Mutating a nanobody against D-fructose-6-phosphate amidotransferase

The target is D-fructose-6-phosphate amidotransferase from Chloroflexota, or possibly one domain of it: MSAYVVANVSINDPESYKSYSSQVPDTIAMYGGKFLVRGGGSKVLEGEWEPARTVIIEFPDMDSLNNWYYSKEYQAIIGIRETAATSNVFVVEGV

The starting binder is a nanobody (VHH): EVQLVESGGGLVQPGGSLRLSCAASGGKGEDRFHGWFRQAPGKEREFVAAILLEKDIAAYADSVKGRFTISADNSKNTAYLQMNSLKPEDTAVYYCAKRYLGGKADWGQGTLVTVSS

The site is a helical surface of the target that includes Asp63, Asn66, Asn67, Tyr69, Tyr70, Gln75, Ala76, Ile78, Gly79, Glu82 and Thr83. The nanobody faces it with its three variable loops, CDR1 to CDR3, and part of its framework. All structures and binding effects described here are computed predictions, and none has been measured.

Residues are numbered sequentially along each chain, without an antibody numbering scheme. Every mutation is in the binder, and each mutant is made from and compared with the parent sequence, meaning the best design up to that point.

1. What does Tyr100Ser do in CDR3? The mutant is predicted to bind far worse. Tyr100 only grazes the target's Glu82, yet with serine in its place the binder cannot be placed reliably on the target. So slight a contact does not explain the result, though the aromatic ring may support the shape of the loop.

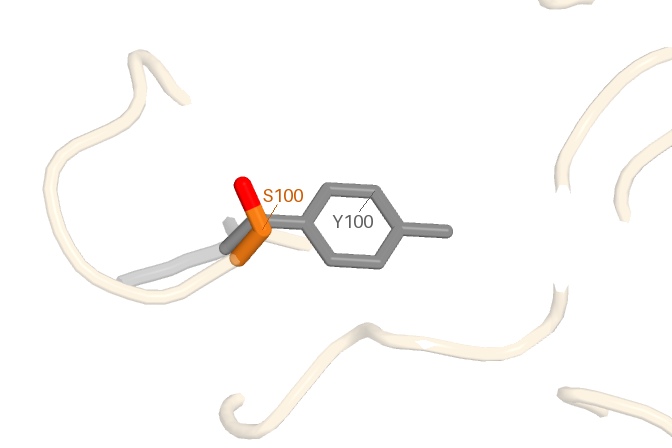
Tyr100Ser is shown with no target residue near enough to draw; in the close-ups, old side chains are gray, new ones orange and target residues blue. Only one of the repeated predictions is pictured each time, with dashes for its possible hydrogen bonds; some don't hold up in repeat predictions, and the text doesn't count them.

2. How does Arg99Gln, also in CDR3, affect the design? Predicted affinity decreases sharply. Arg99 hydrogen-bonds to the target's Gln75, lies against its Ile78 and forms a salt bridge with its Glu82, whereas the mutant has no dependable modelled position. Glutamine can still form hydrogen bonds, but it is shorter and neutral, which suggests that reach, charge or both matter here.

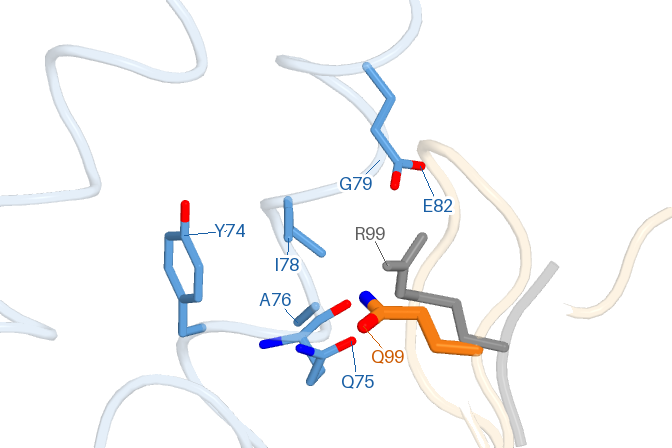
Arg99Gln is overlaid on the parent's pose, with target Tyr74, Gln75, Ala76, Ile78, Gly79 and Glu82.

3. What follows from Gly102His + Ala105His in CDR3? The pair is expected to hurt binding greatly. In the parent sequence, the backbone of Gly102 hydrogen-bonds to target Glu82 and Ala105 rests against target Gln75. No convincing complex emerges with the histidines. Their rings may crowd a loop that lies close to the target, but either mutation could be responsible.

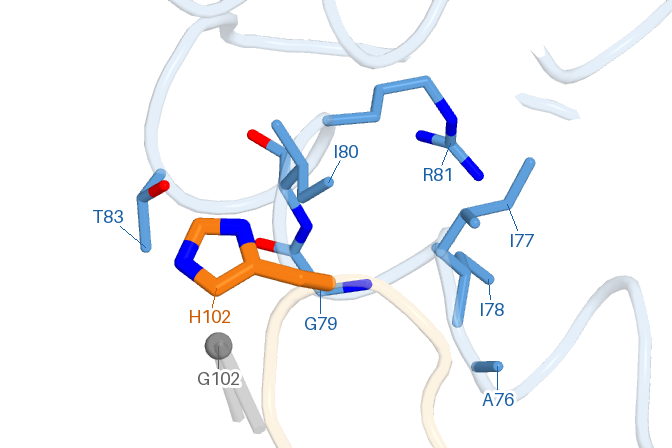
Gly102His is superimposed on the parent's pose, with target residues including Ile78, Gly79, Ile80 and Thr83.

4. How does Ile57Ser + Leu101Arg, spanning CDR2 and CDR3, compare? It ranks higher and becomes the parent sequence. Position 57 makes no lasting contact with the target before or after. Leu101 leans on target Glu82, and Arg101 keeps that contact while adding a hydrogen bond to the Glu82 backbone. Elsewhere, binder Phe47 gains a backbone hydrogen bond to target Asn67, while binder Leu52 and Ala59 lose their packing against target Tyr69 and Tyr70, respectively. A long, positive hydrogen-bond donor plausibly suits this acidic spot better than leucine, although neither mutation is tested alone.

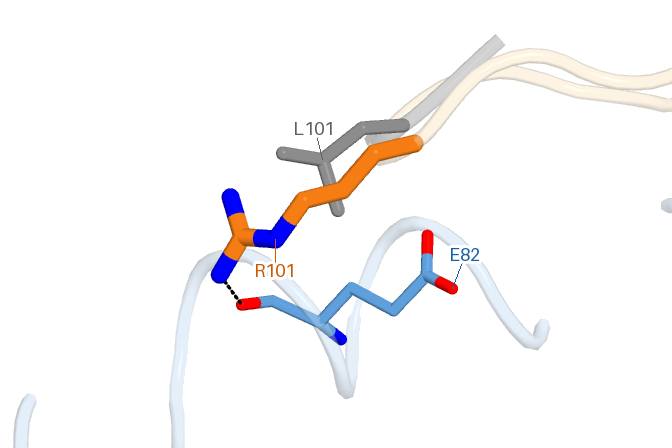
Leu101Arg is shown beside target Glu82.

5. What is the effect of Arg99Lys in CDR3? The predicted effect is strongly negative. Arginine engages target Gln75, Ile78 and Glu82, but the lysine mutant settles into no trustworthy arrangement. Since lysine keeps the positive charge, charge alone appears insufficient. Together with the glutamine result, this points to arginine's long reach and flat guanidinium group, which can donate hydrogen bonds in several directions at once.

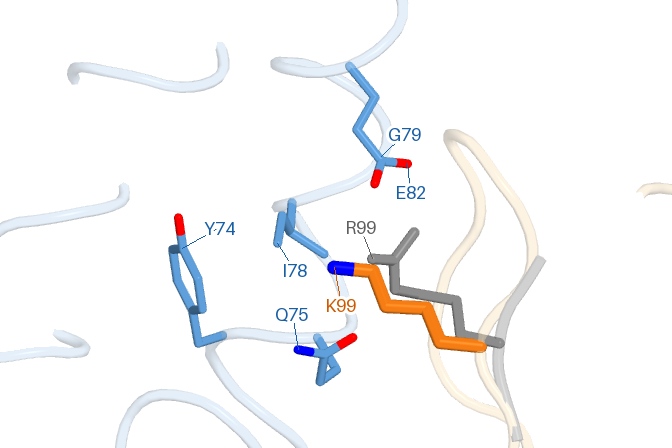
Arg99Lys is overlaid on the parent's pose, with target Tyr74, Gln75, Ile78, Gly79 and Glu82.

6. Where does Ala50Ile, in CDR2, leave the design? It ranks far lower. The methyl group of Ala50 sits against target Tyr70, and with isoleucine the binder's placement becomes uncertain. Both side chains are nonpolar, so the likely difficulty is size: a larger, branched residue may take up room that the tyrosine ring needs.

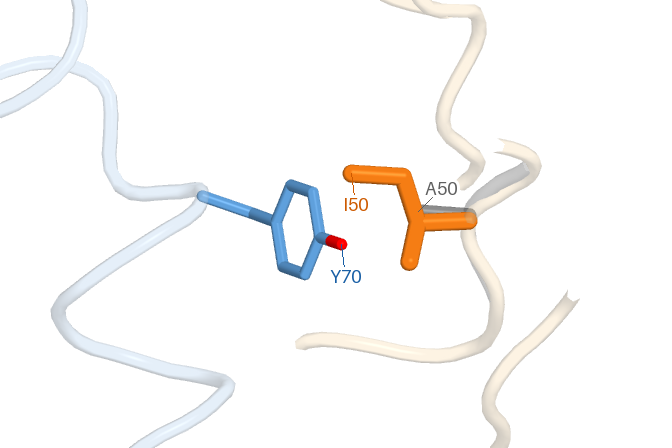
Ala50Ile is superimposed on the parent's pose beside target Tyr70.

7. What happens with Lys104Met in CDR3? Predicted affinity is essentially unchanged, and the parent sequence keeps its lysine. Both residues lie against target Ala76. That contact probably relies on the hydrocarbon stretch of the side chain, which methionine can imitate, with little contribution from lysine's charge.

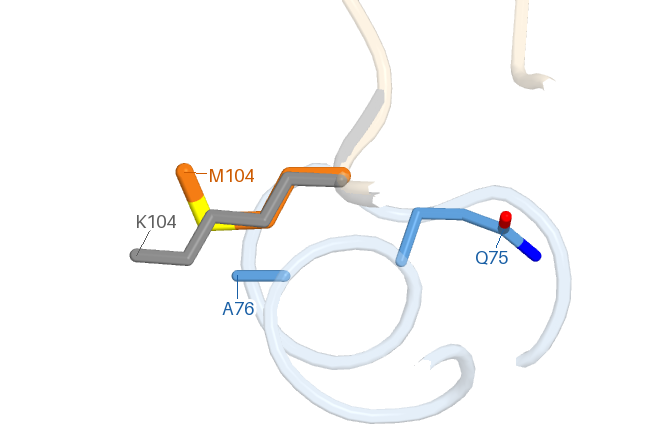
Lys104Met is shown with target Gln75 and Ala76.

8. How does the CDR3 mutant Arg101Pro + Gly102Phe fare? It is predicted to bind much worse. Arg101 touches target Glu82 and hydrogen-bonds to its backbone, while Gly102 bonds to the same residue through its own backbone. The mutant yields no reliable complex. Proline restricts the chain and cannot replace arginine's hydrogen bond, and phenylalanine adds bulk where there was no side chain, so either could disturb the fit around Glu82.

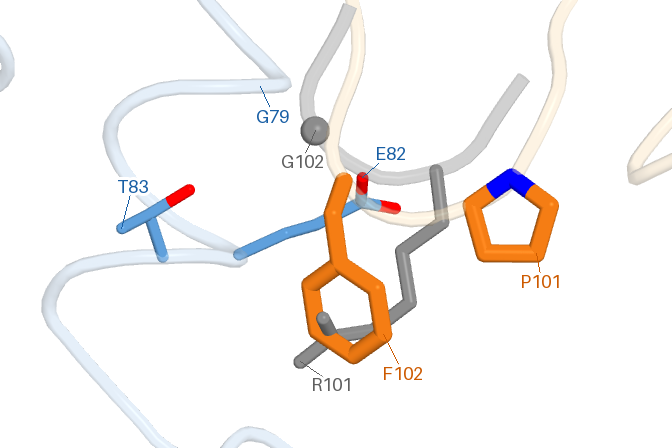
Arg101Pro + Gly102Phe is shown with target Gly79, Glu82 and Thr83.

9. What comes of Leu52Ser + Ala105Ser, in CDR2 and CDR3? Predicted affinity decreases steeply. In the parent sequence, Leu52 presses against target Tyr70, and Ala105 both touches target Gln75 and shares a backbone-to-backbone hydrogen bond with it. With the serines, the binding geometry is unresolved. Loss of nonpolar surface is a reasonable explanation at either position, but their contributions cannot be separated.

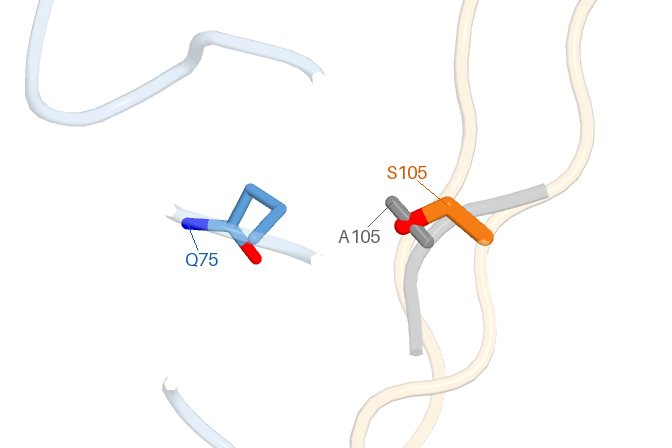
Ala105Ser is shown beside target Gln75.

10. What does Gly103Pro do in CDR3? It is expected to hurt binding severely. Gly103 only brushes target Gln75, Gly79 and Glu82, so the contacts say little about why the mutant lacks a well-defined position. Backbone geometry may be the reason, as glycine can adopt angles that proline's ring forbids.

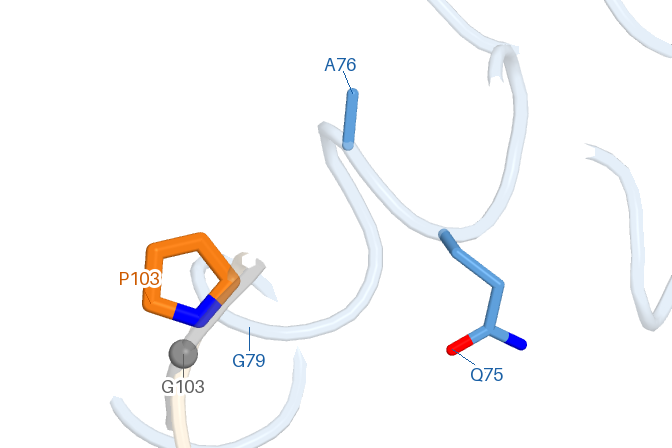
Gly103Pro is shown with target Gln75, Ala76 and Gly79.

11. How does Phe33Lys + Arg101Ser + Gly103Thr compare? This mutant ranks much lower. Phe33, in CDR1, lies against target Tyr70 and Gln75; in CDR3, Arg101 engages target Glu82 and Gly103 skims the nearby surface. The mutant cannot be positioned with confidence. It puts a charge at a packing position, shortens the arginine and adds a branched side chain to the loop, and any of these could account for the result.

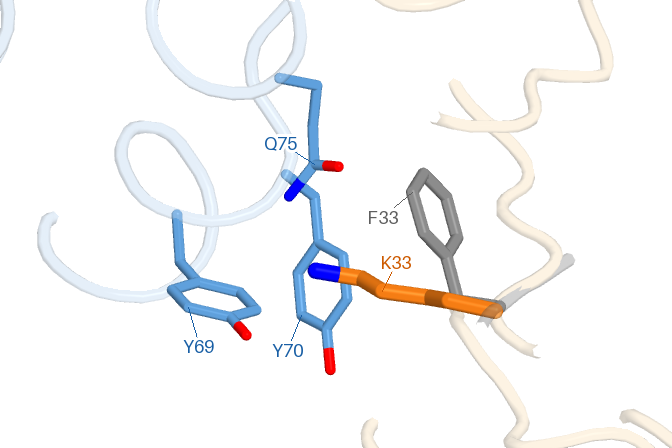
Phe33Lys is overlaid on the parent's pose, with target Tyr69, Tyr70 and Gln75.

12. What is the effect of Arg99His + Gly102Ile + Lys104Leu, all in CDR3? The predicted effect is large and negative. In the parent sequence, Arg99 reaches target Gln75, Ile78 and Glu82, Gly102 bonds to target Glu82, and Lys104 touches target Ala76. No credible binding arrangement is found for the mutant. The glutamine and lysine results suggest that losing Arg99 could be enough, so little can be concluded about the other two mutations.

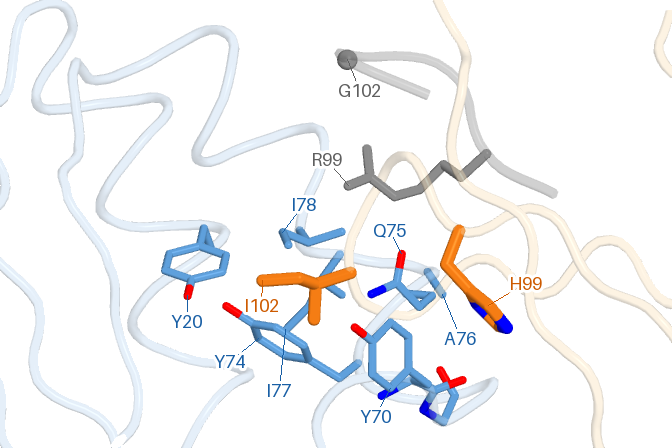
Arg99His + Gly102Ile is superimposed on the parent's pose, with target residues including Tyr70, Tyr74, Gln75, Ala76 and Ile78.

13. What happens with Phe33Asp in CDR1? The nanobody is predicted to bind far worse. Phenylalanine offers a broad nonpolar face to target Tyr70 and Gln75, while the aspartate mutant has no clear placement. This single mutation shows that position 33 is sensitive in its own right. A short, charged side chain probably leaves a gap and is costly to remove from water.

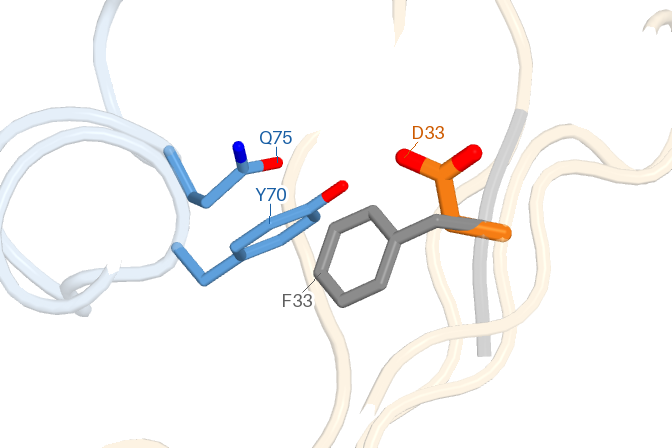
Phe33Asp is shown with target Tyr70 and Gln75.

14. Where does Phe33Arg + Arg101Ser leave the design? It ranks far below the parent sequence. The mutations remove the ring that meets target Tyr70 and Gln75 and the side chain that bonds to the backbone of target Glu82, and the resulting complex is too uncertain to interpret. Every mutant with a charge at position 33 has ranked much lower, which is consistent with a preference for nonpolar residues, although Arg101Ser may contribute here.

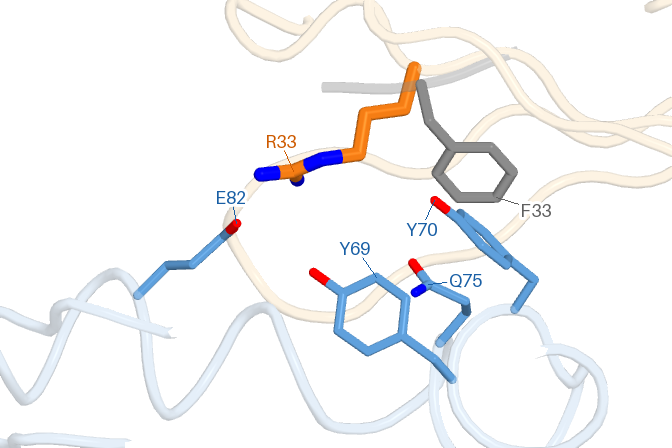
Phe33Arg is overlaid on the parent's pose, with target Tyr69, Tyr70, Gln75 and Glu82.

15. What follows from Phe33Met + Leu52Glu + Ala58Thr, in CDR1 and CDR2? Predicted affinity increases, and all three mutations pass into the parent sequence. Met33 preserves phenylalanine's packing against target Tyr70 and Gln75, so an aromatic ring appears dispensable in this setting. Glu52 touches target Tyr70 as leucine does and adds a hydrogen bond to it, a natural pairing for a carboxylate and a tyrosine hydroxyl. Position 58 has no persistent target contact as either alanine or threonine. The new bond is a plausible source of the gain, but no mutant isolates it.

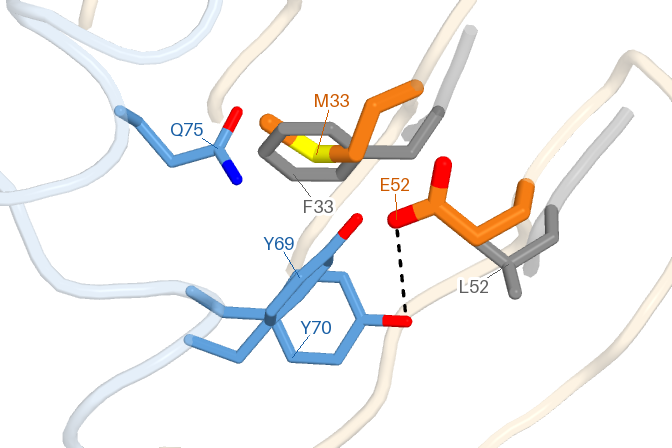
Phe33Met + Leu52Glu is shown with target Tyr69, Tyr70 and Gln75.

16. How does Ala105Leu in CDR3 fare? It is expected to help binding and is carried forward. Alanine's backbone-to-backbone hydrogen bond with target Gln75 gives way to leucine packing against that residue. Binder Ala59 also regains contact with target Tyr70, while binder Met33 loses contact with target Gln75 and binder Phe47 loses both its hydrogen bond and its packing with target Asn67. Leucine's larger nonpolar surface, along with these adjustments, seems to outweigh the losses.

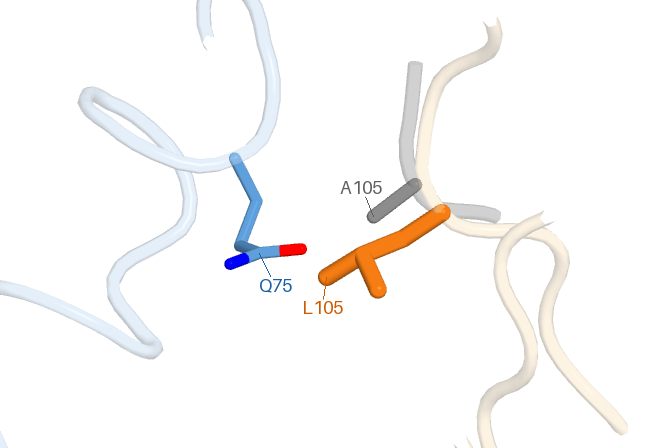
Ala105Leu is shown beside target Gln75.

17. What comes of Gly102Leu + Gly103Ala + Leu105Phe in CDR3? The predicted effect is heavily negative, and the parent sequence stands. There, the Gly102 backbone bonds to target Glu82, Gly103 lightly touches target Gln75 and Gly79, and Leu105 rests on target Gln75. The mutant has no dependable position on the target. All three residues grow, so crowding or a change in loop shape is plausible, though no single mutation can be blamed.

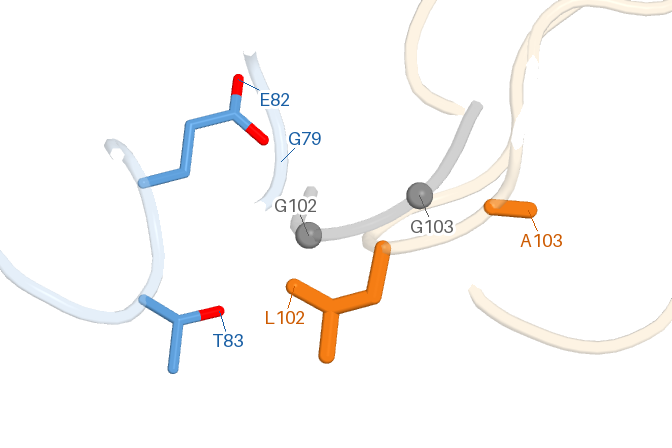
Gly102Leu + Gly103Ala is shown with target Gly79, Glu82 and Thr83.

The best design overall is mutant 16, which carries Phe33Met + Leu52Glu + Ile57Ser + Ala58Thr + Leu101Arg + Ala105Leu. It is predicted to bind far better than the starting nanobody, and its interface is modelled with confidence.

Its sequence is: EVQLVESGGGLVQPGGSLRLSCAASGGKGEDRMHGWFRQAPGKEREFVAAIELEKDSTAYADSVKGRFTISADNSKNTAYLQMNSLKPEDTAVYYCAKRYRGGKLDWGQGTLVTVSS

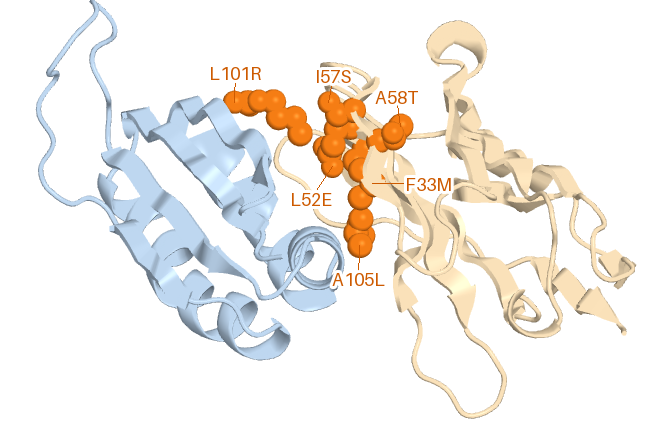
The whole final complex is shown with the target in pale blue, the binder in pale orange and the side chains that differ from the start as orange spheres.

The predictions favor a binder that surrounds target Tyr70 with closely fitting, mostly nonpolar side chains. Binder Met33, Ala50 and Ala59 provide these, together with framework Phe37 and Phe47, although positions 37, 47 and 59 are never varied. Position 33 suits methionine or phenylalanine, and position 50 appears to need a small residue. At position 52, the favored design has a glutamate that both touches the tyrosine and hydrogen-bonds to it.

Around target Glu82, the predictions favor arginine. Binder Arg99 has the clearest support, linking that glutamate with target Gln75 and Ile78. Binder Arg101 reaches the glutamate's backbone, and the unvaried Arg32 forms a salt bridge with its side chain. Leucine is preferred to alanine at binder position 105, against target Gln75, while position 104 accepts lysine or methionine about equally.

The predictions argue against replacing binder Arg99, even with lysine, and against bulk at position 50, charge at 33, serine at 100 and proline at 103. They also favor keeping glycine at 102, with the caution that it is only ever replaced alongside other mutations. Binder Tyr100 and Gly103 hardly meet the target but appear worth preserving, probably because they let CDR3 present its neighboring residues to target Gln75 and Glu82.